# A Two-Helix Minibinder on an mRNA Interferase

How does a small protein hold on to the surface of a larger one? Our target is an mRNA interferase, an enzyme that cuts messenger RNA; the sequence shown may be one domain of it.

Target sequence: MPVKRGNLFWVNLNPTRGSEQAGRRPVLVIQNDIGNEIASTVIIAPLTTKSFSKEYPTNVNLPKSVSSLKSDSTILLSQIRTIDKRRLEKKIGHLPQVYLEKVNEAIKISLALS

The binder is a minibinder of 70 residues.

Starting design: PDYTADLRLIKSIIVRKKVELREKARAVREAKRSGASEAELRRVTWEFKETALLLKIAHLYKDFFERELQ

Computed backbone of the complex, before any changes:
């Protein structure tokens, strides 16, 4: 299954508590495509539909018209993590360039890069 | 650790990315020549820059694997 930077996927993240859902949620692949070809893992940022009372510069808002998800969402570049590629399930789509540019800036802020 | 297979893989990736870069460079030239829309020119330029970056990254991996094998 080809994996590219900017792809959105469903991922099943294991819950730690029984009352939580299975933790199936959308993620954005942010690992570069060389890493995507050579590594067994991918670097991702999760999406959430939760409302926040505060906005952070590490968040990227993503309208449902862009994501093809049923709700507007927010990409959380403060919650970058690595997962095994085999945990990637259904491909949802690919982020447009304008949103990838916003993601790039949020990553720079989150990781103190210039 | 033996990086021989890794070096072989990254070399094949570099070859492919060089081909892709030439194709993307051609697409940028054709967009300029044909008077493509601003949106289309931005898209092909972005794709060219992305491929160029990936080729640079691939060379960093290759250099690392070569040093480890010496």
């Amino acid at each position: 299954m080809p994996v590219k930077r900017g792809n959105l996927f469903w991922v099943n993240l294991n819950p730690t508590r029984g009352s939580e859902q299975a933790g199936r949620r959308p993620v954005l692949v942010i690992q570069n495509d060389i890493g995507n070809e050579i590594a067994s893992t991918v670097i991702i940022a999760p999406l959430t539909t939760k409302s926040f009372s505060k906005e952070y510069p590490t968040n990227v808002n993503l309208p449902k018209s862009v994501s093809s998800l049923k709700s507007d969402s927010t990409i959380l570049l403060s919650q970058i993590r690595t997962i095994d590629k085999r945990r990637l399930e259904k491909k949802i789509g690919h982020l447009p360039q304008v949103y990838l540019e916003k993601v790039n800036e949020a990553i720079k802020i989150s990781l103190a890069l210039s | 650790p033996d990086y021989t297979a890794d070096l072989r893989l990254i070399k094949s990736i570099i070859v492919r990315k060089k081909v892709e870069l030439r194709e993307k460079a051609r697409a940028v030239r054709e967009a300029k020549r044909s008077g493509a829309s601003e949106a289309e020119l931005r898209r092909v330029t972005w794709e060219f820059k992305e491929t160029a970056l990936l080729l640079k990254i691939a060379h960093l991996y290759k250099d690392f694997f070569e040093r480890e094998l010496q």

Where does it sit? Two binder helices lie across a patch of the target made of helical residues Asp33, Ile34, Glu37, Ile38, Gln97, Leu100, Glu101 and Asn104, together with Lys4, Arg5 and Asn32 in loops. From helix 1, binder Leu9 rests on target Ile38, Ile13 lies against Glu37, and Arg16 forms a salt bridge with Glu37. From helix 2, Trp46 covers Gln97 and Leu100, while Leu54, Ile57, Ala58 and Tyr61 gather around Ile34 and its neighbors. The backbone of binder Arg43 hydrogen-bonds to Gln97.

Is anything uncomfortable? Two spots are: binder Lys17 lies near target Lys4, and binder Glu50 near target Asp33, each pairing like charges.

Everything here, structures and outcomes alike, is a plausible but untested prediction from a structural model. Each candidate carries one or more replacements and is compared with the baseline, the best design so far.

## Alanine 58 to leucine

Binder Ala58 sits on helix 2, against target Ile34. What happens if this small side chain becomes a larger greasy one?

The calculation strongly disfavors it, and the baseline stays. Ala58 touches Ile34 in the baseline, but with Leu58 the model settles on no reliable placement, so there are no new contacts to read. The likely reason is size: the space beside Ile34 may be too tight for leucine.

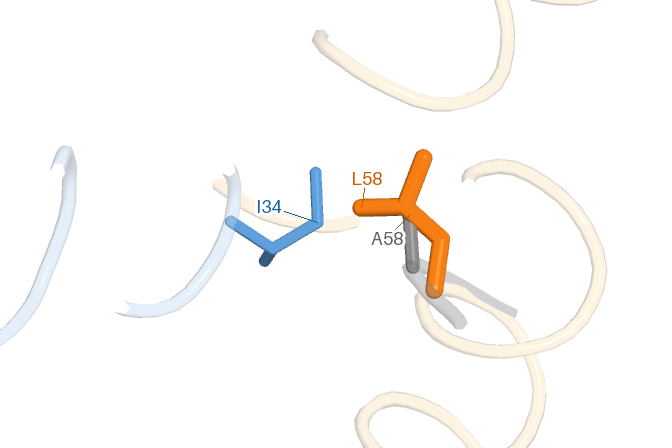
Alanine 58 to leucine, with the old side chain in gray, the new one in orange and target Ile34 in blue. Here and below, any dashes link polar atoms that lie close in one sampled model; the text counts only contacts that most of the models share.

## Lysine 17 to tyrosine, with leucine 54 to tryptophan

Now two replacements together, one on each helix. Lys17 is the residue near target Lys4; Leu54 touches Asp33 and Ile34. Do two aromatic side chains suit these places?

Predicted binding is stronger, and this candidate becomes the baseline. Tyr17 leaves the like-charge pairing, lies against Ile34 and hydrogen-bonds to Glu37. Trp54 reaches Arg5 and Asn32 as well as Asp33 and Ile34, and hydrogen-bonds to Asp33. The close approach of binder Glu50 to Asp33 also disappears. Broad aromatic surfaces that can also hydrogen-bond probably suit this mixed patch, though the pair does not reveal each member's share.

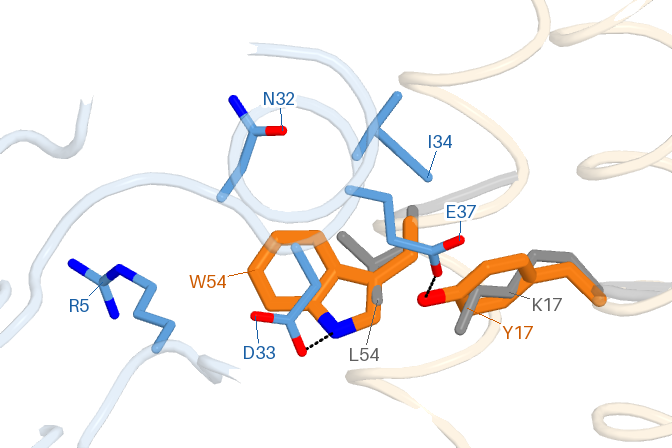
Leucine 54 to tryptophan and lysine 17 to tyrosine, with target Arg5, Asn32, Asp33, Ile34 and Glu37.

## Tryptophan 54 to histidine, with isoleucine 57 to tyrosine

Could a smaller, more polar ring serve at 54, while an aromatic one takes over from Ile57, which touches Asn32 and Ile34?

The pair is predicted to be deleterious, and the baseline stays. His54 keeps Asn32 and Asp33, with a hydrogen bond to the backbone of Asp33, but gives up Arg5 and Ile34. Tyr57 only grazes Ile34, and Tyr17 loses its hydrogen bond to Glu37. Lost nonpolar contact around Ile34 is a reasonable explanation, with the blame still unassigned between the two.

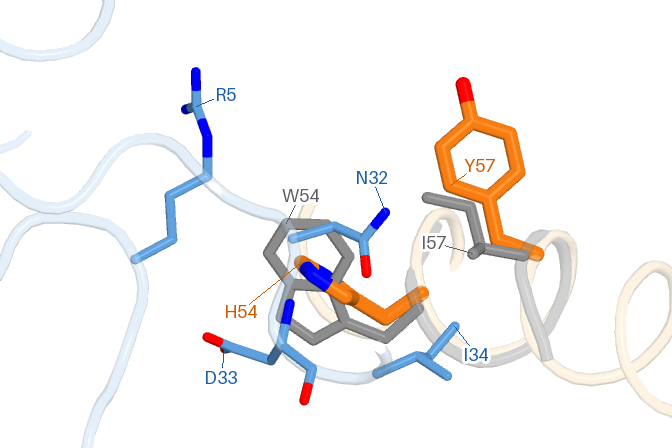
Tryptophan 54 to histidine and isoleucine 57 to tyrosine, with target Arg5, Asn32, Asp33 and Ile34.

## Leucine 9 to valine, with alanine 58 to methionine

Helix 1 offers Leu9, resting on target Ile38. What if it is trimmed to valine while Ala58 grows into methionine?

This candidate scores far below the baseline, which is kept. Neither new side chain has a dependable modelled position, so the contacts cannot explain the result. Bulk at 58 is again a suspect, but the shortened residue 9 changes at the same time and may share the fault.

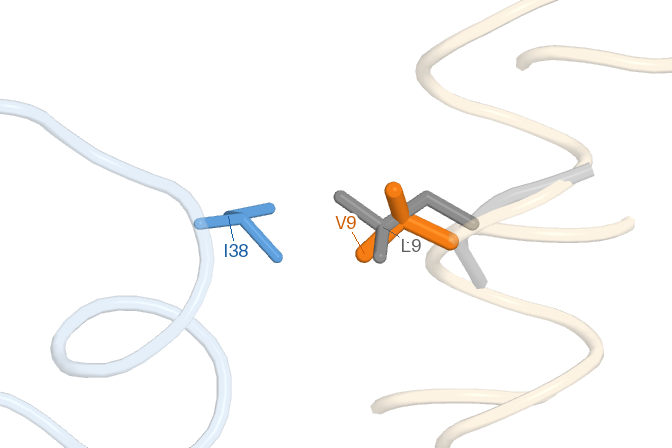
Leucine 9 to valine, laid onto the earlier design's pose, with target Ile38.

## Arginine 43 to histidine

In the current baseline, binder Arg43 on helix 2 makes only slight contact with target Gln97. Does a histidine there change much?

It is predicted to be neutral, and the baseline stays. His43 has no lasting contact with the target. Since Arg43 was contributing little, there was probably little to lose.

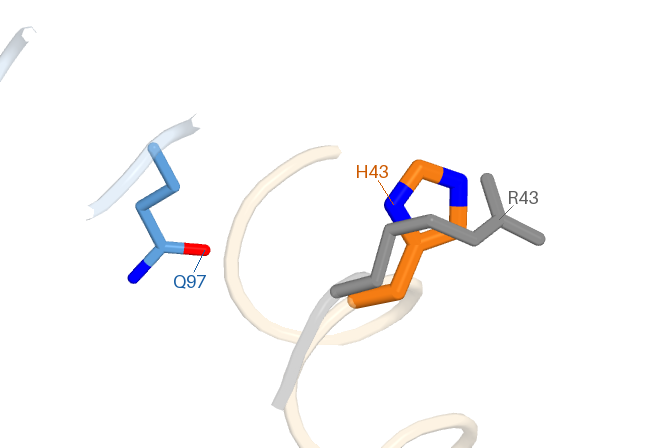
Arginine 43 to histidine, with target Gln97.

## Arginine 42 to tyrosine

Next door, Arg42 also meets Gln97 only lightly. Would an aromatic residue find more to do?

It is expected to help, and the candidate becomes the baseline. Tyr42 lies against Gln97 and Glu101 and hydrogen-bonds to Glu101. A ring with a polar hydroxyl plausibly suits these neighbors, offering both surface and a hydrogen bond.

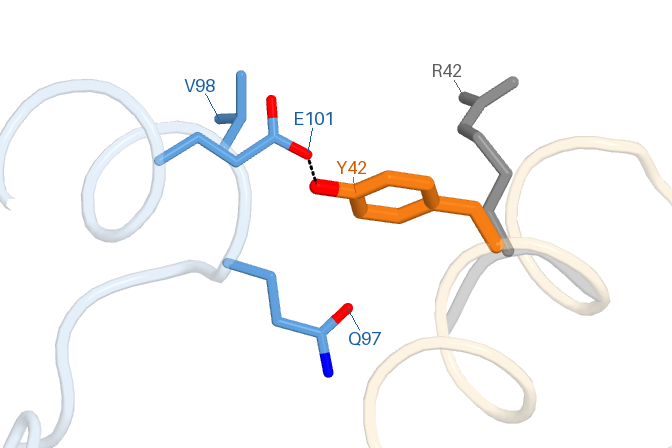
Arginine 42 to tyrosine, with target Gln97, Val98 and Glu101.

## Tyrosine 42 to lysine, with alanine 58 to methionine

Target Glu101 is acidic, so might a basic lysine at 42 do well, with methionine at 58 alongside?

Predicted binding is much weaker, and the baseline stays. The model gives neither replacement a trustworthy position, so whether Lys42 could pair with Glu101 remains unanswered. The larger residue at 58 may be responsible, but this pair cannot separate the two.

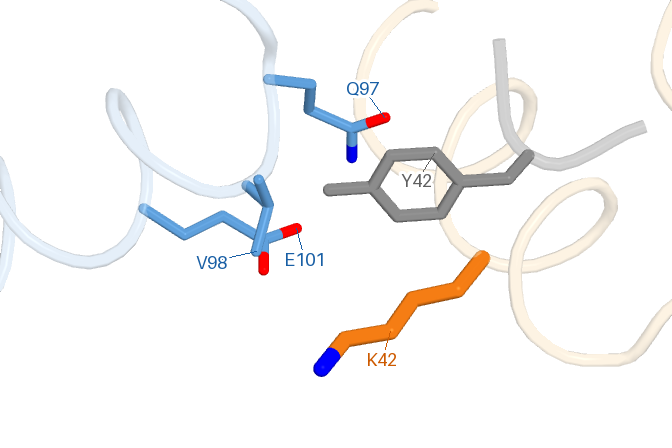
Tyrosine 42 to lysine, with target Gln97, Val98 and Glu101.

## Tyrosine 42 to asparagine, with tryptophan 46 to lysine

Trp46 covers Gln97, Leu100 and Glu101. Can lysine replace it, with a small polar asparagine at 42?

The calculation disfavors this by a wide margin, and the baseline stays. Lys46 does form a salt bridge with Glu101, but contact with Gln97 and Leu100 is gone, and Asn42 holds nothing on the target. One new charge pair probably does not repay the loss of so much aromatic surface across the two positions.

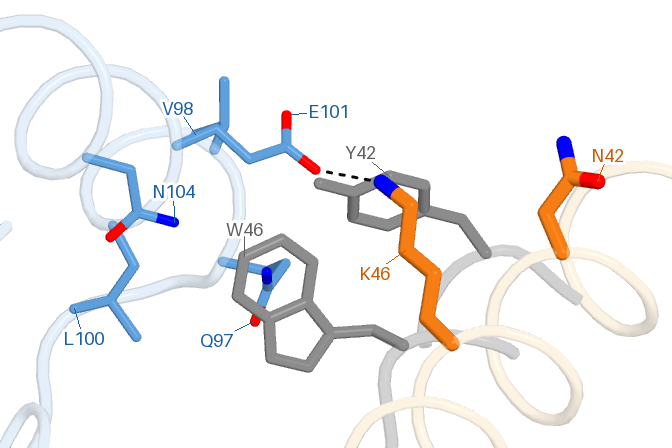
Tryptophan 46 to lysine and tyrosine 42 to asparagine, with target Gln97, Val98, Leu100, Glu101 and Asn104.

## Tyrosine 42 to leucine, with tryptophan 54 to tyrosine

What if 42 becomes purely greasy, and 54 stays aromatic but smaller?

Predicted binding falls sharply, and the baseline stays. Leu42 finds no stable partner, losing both Gln97 and Glu101. Tyr54 still touches Asn32, Asp33 and Ile34, but loses Arg5 and the hydrogen bond to Asp33. Elsewhere, Tyr17 drops its hydrogen bond to Glu37 and Trp46 its contact with Leu100. Leucine cannot hydrogen-bond through its side chain, which may matter beside Glu101, but the damage is shared between two replacements.

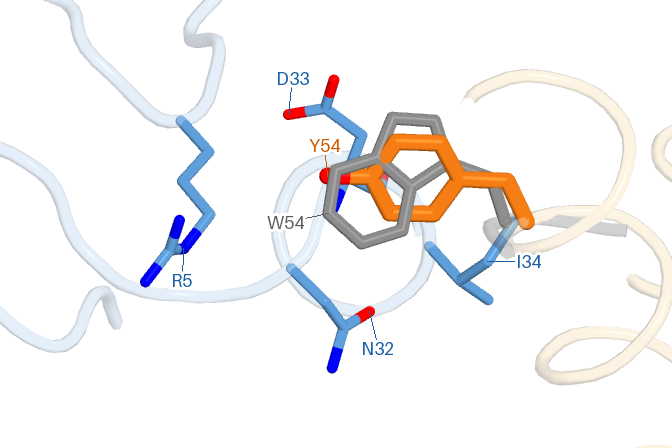
Tryptophan 54 to tyrosine, with target Arg5, Asn32, Asp33 and Ile34.

## Aspartate 63 to alanine

Asp63, on helix 2, has no lasting contact with the target. Does removing its charge matter?

The candidate scores level with the baseline, which is kept. Ala63 makes no contact either, which fits a position that takes little part in the interface.

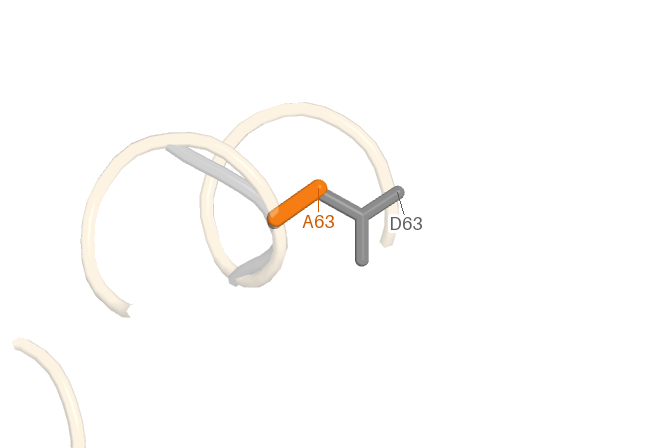
Aspartate 63 to alanine, with no target residue close enough to be drawn.

## Arginine 43 to histidine, beside tyrosine 42

The same replacement returns, now with Tyr42 as its neighbor. Does the new setting alter the answer?

It makes no real difference to predicted binding, and the baseline stays. This time His43 hydrogen-bonds to Gln97, yet the gain does not show in the result. A single polar contact at this spot seems to be worth little.

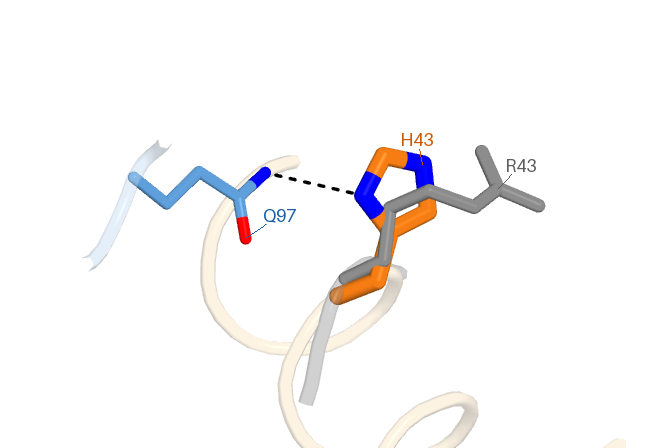
Arginine 43 to histidine, with target Gln97.

## Arginine 43 to leucine, with isoleucine 57 to leucine

Could greasy residues at both positions improve the fit?

They are expected to hurt, and the baseline stays. Leu43 gains contact with Gln97, but Leu57 keeps Asn32 and loses Ile34. Trp46 also loses Glu101, and Trp54 loses Ile34. Isoleucine and leucine are equally greasy, so side-chain shape may be what matters at 57, although Leu43 could contribute to the loss.

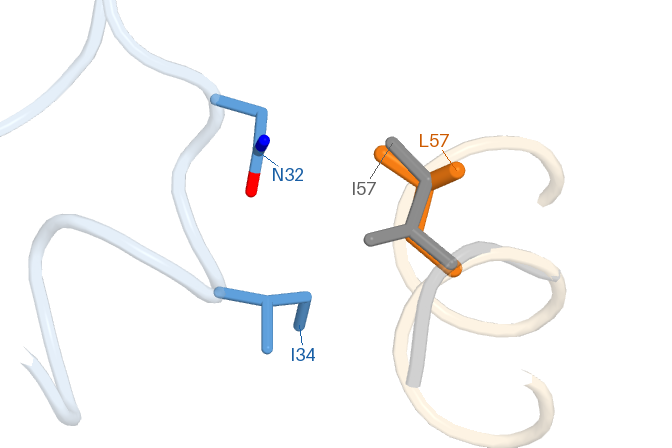
Isoleucine 57 to leucine, with target Asn32 and Ile34.

## Tryptophan 54 to histidine, alone

Histidine at 54 has appeared only with a partner. How does it fare by itself?

Predicted binding is weaker, and the baseline stays. His54 again keeps Asn32 and Asp33 and hydrogen-bonds to the backbone of Asp33, while contact with Arg5 and Ile34 goes, as does the hydrogen bond from Tyr17 to Glu37. The smaller, more polar ring probably covers too little here, and no second replacement is needed to produce a loss.

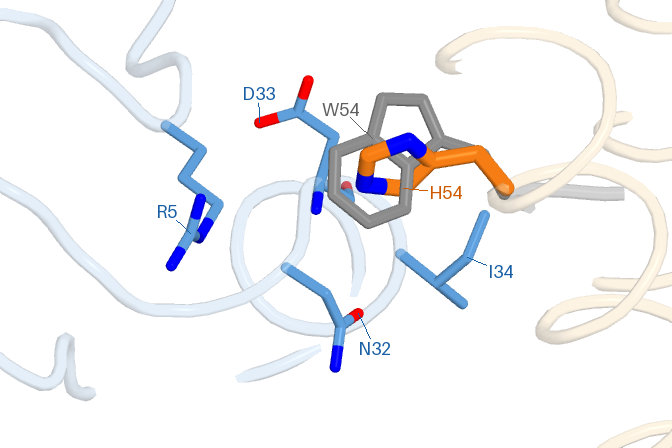
Tryptophan 54 to histidine, with target Arg5, Asn32, Asp33 and Ile34.

## Isoleucine 57 to tryptophan

If tryptophan can sit at 54, can it also sit at 57?

The calculation rejects it heavily, and the baseline stays. Trp57 touches Asn32 but not Ile34, and Trp54 loses Ile34 too. The large ring is probably too bulky for this site.

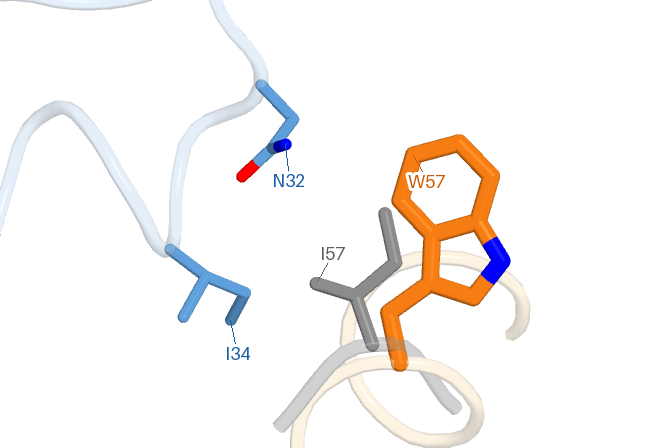
Isoleucine 57 to tryptophan, with target Asn32 and Ile34.

## Tyrosine 17 to arginine

Target Glu37 is acidic. Is a full positive charge at 17 better than tyrosine's hydrogen bond?

This candidate scores below the baseline, which stays. Arg17 gains a salt bridge with Glu37 but gives up contact with Ile34. Charge alone apparently does not make up for the lost aromatic surface, perhaps because binder Arg16 already pairs with Glu37.

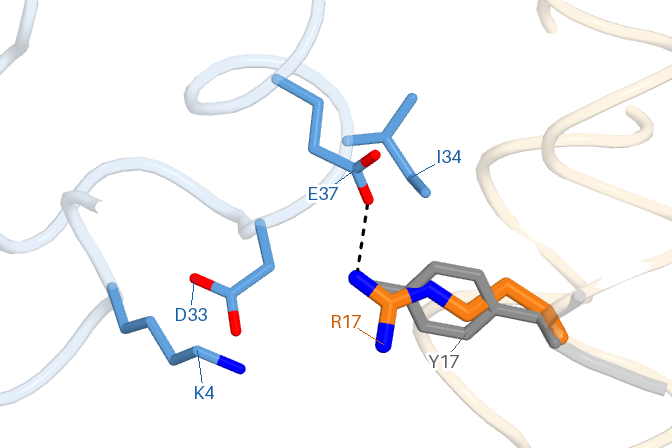
Tyrosine 17 to arginine, with target Lys4, Asp33, Ile34 and Glu37.

## Glutamate 47 to serine

Glu47, on helix 2, brushes Gln97. Does a small, uncharged serine change the picture?

The replacement is predicted to be neutral, and the baseline stays. Ser47 brushes Gln97 just as lightly, so the contact is essentially unchanged.

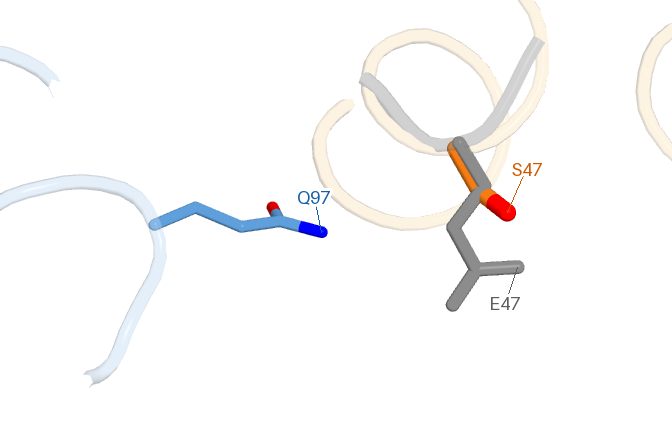
Glutamate 47 to serine, with target Gln97.

## Aspartate 6 to arginine

Asp6 lies near the start of helix 1 and has no steady contact with the target. Can reversing its charge matter?

It is favored by the calculation, and the candidate becomes the baseline. Yet Arg6 makes no steady contact either, so the contacts do not explain the gain.

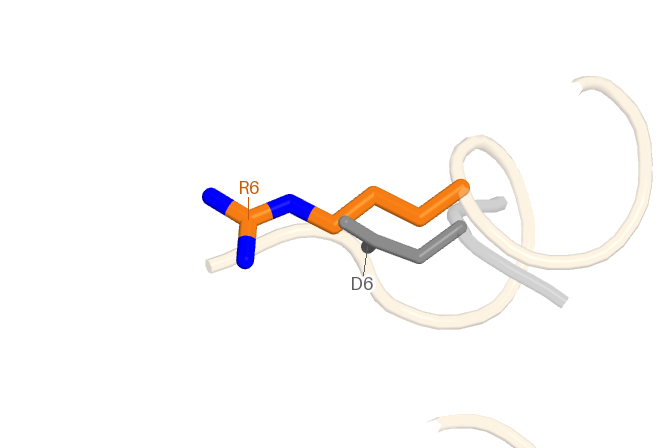
Aspartate 6 to arginine, with no target residue close enough to be drawn.

## The final design

Which design stands at the end? It is the last baseline, carrying Arg6, Tyr17, Tyr42 and Trp54, and its predicted binding is far stronger than that of the start.

Final design: PDYTARLRLIKSIIVRYKVELREKARAVREAKRSGASEAELYRVTWEFKETALWLKIAHLYKDFFERELQ

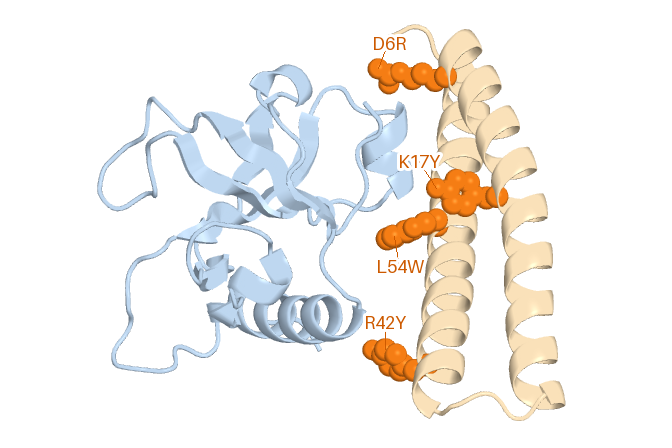
The whole final complex, with the target in pale blue, the binder in pale orange and the side chains that differ from the start as orange spheres.

## What does this target want from a binder?

The predictions favor a greasy center around target Ile34 and Ile38, ringed by side chains that can also meet polar neighbors.

At 54, they favor tryptophan: histidine alone is worse, and tyrosine does badly in a pair. At 17, tyrosine is favored over arginine, since it combines contact with Ile34 and a hydrogen bond to Glu37. At 42, tyrosine suits Gln97 and Glu101; lysine, asparagine and leucine all appear in poor candidates, but always with a partner. Trp46 is best kept, with the same caution.

Where is space short? Position 58 favors alanine: leucine fails alone, and methionine appears in two failing pairs. Position 57 favors isoleucine: tryptophan fails alone, while tyrosine and leucine appear only in losing pairs. Leu9, Ile13, Arg16 and Tyr61 keep their contacts in the final design, but only Leu9 is ever varied, and never alone.

What should be avoided? Mainly bulk at 57 or 58, and trading broad aromatic contact for a lone charge pair. Positions 43, 47 and 63 tolerate the single replacements tried, so they offer freedom more than grip. Arg6 is favored too, for reasons the contacts leave open.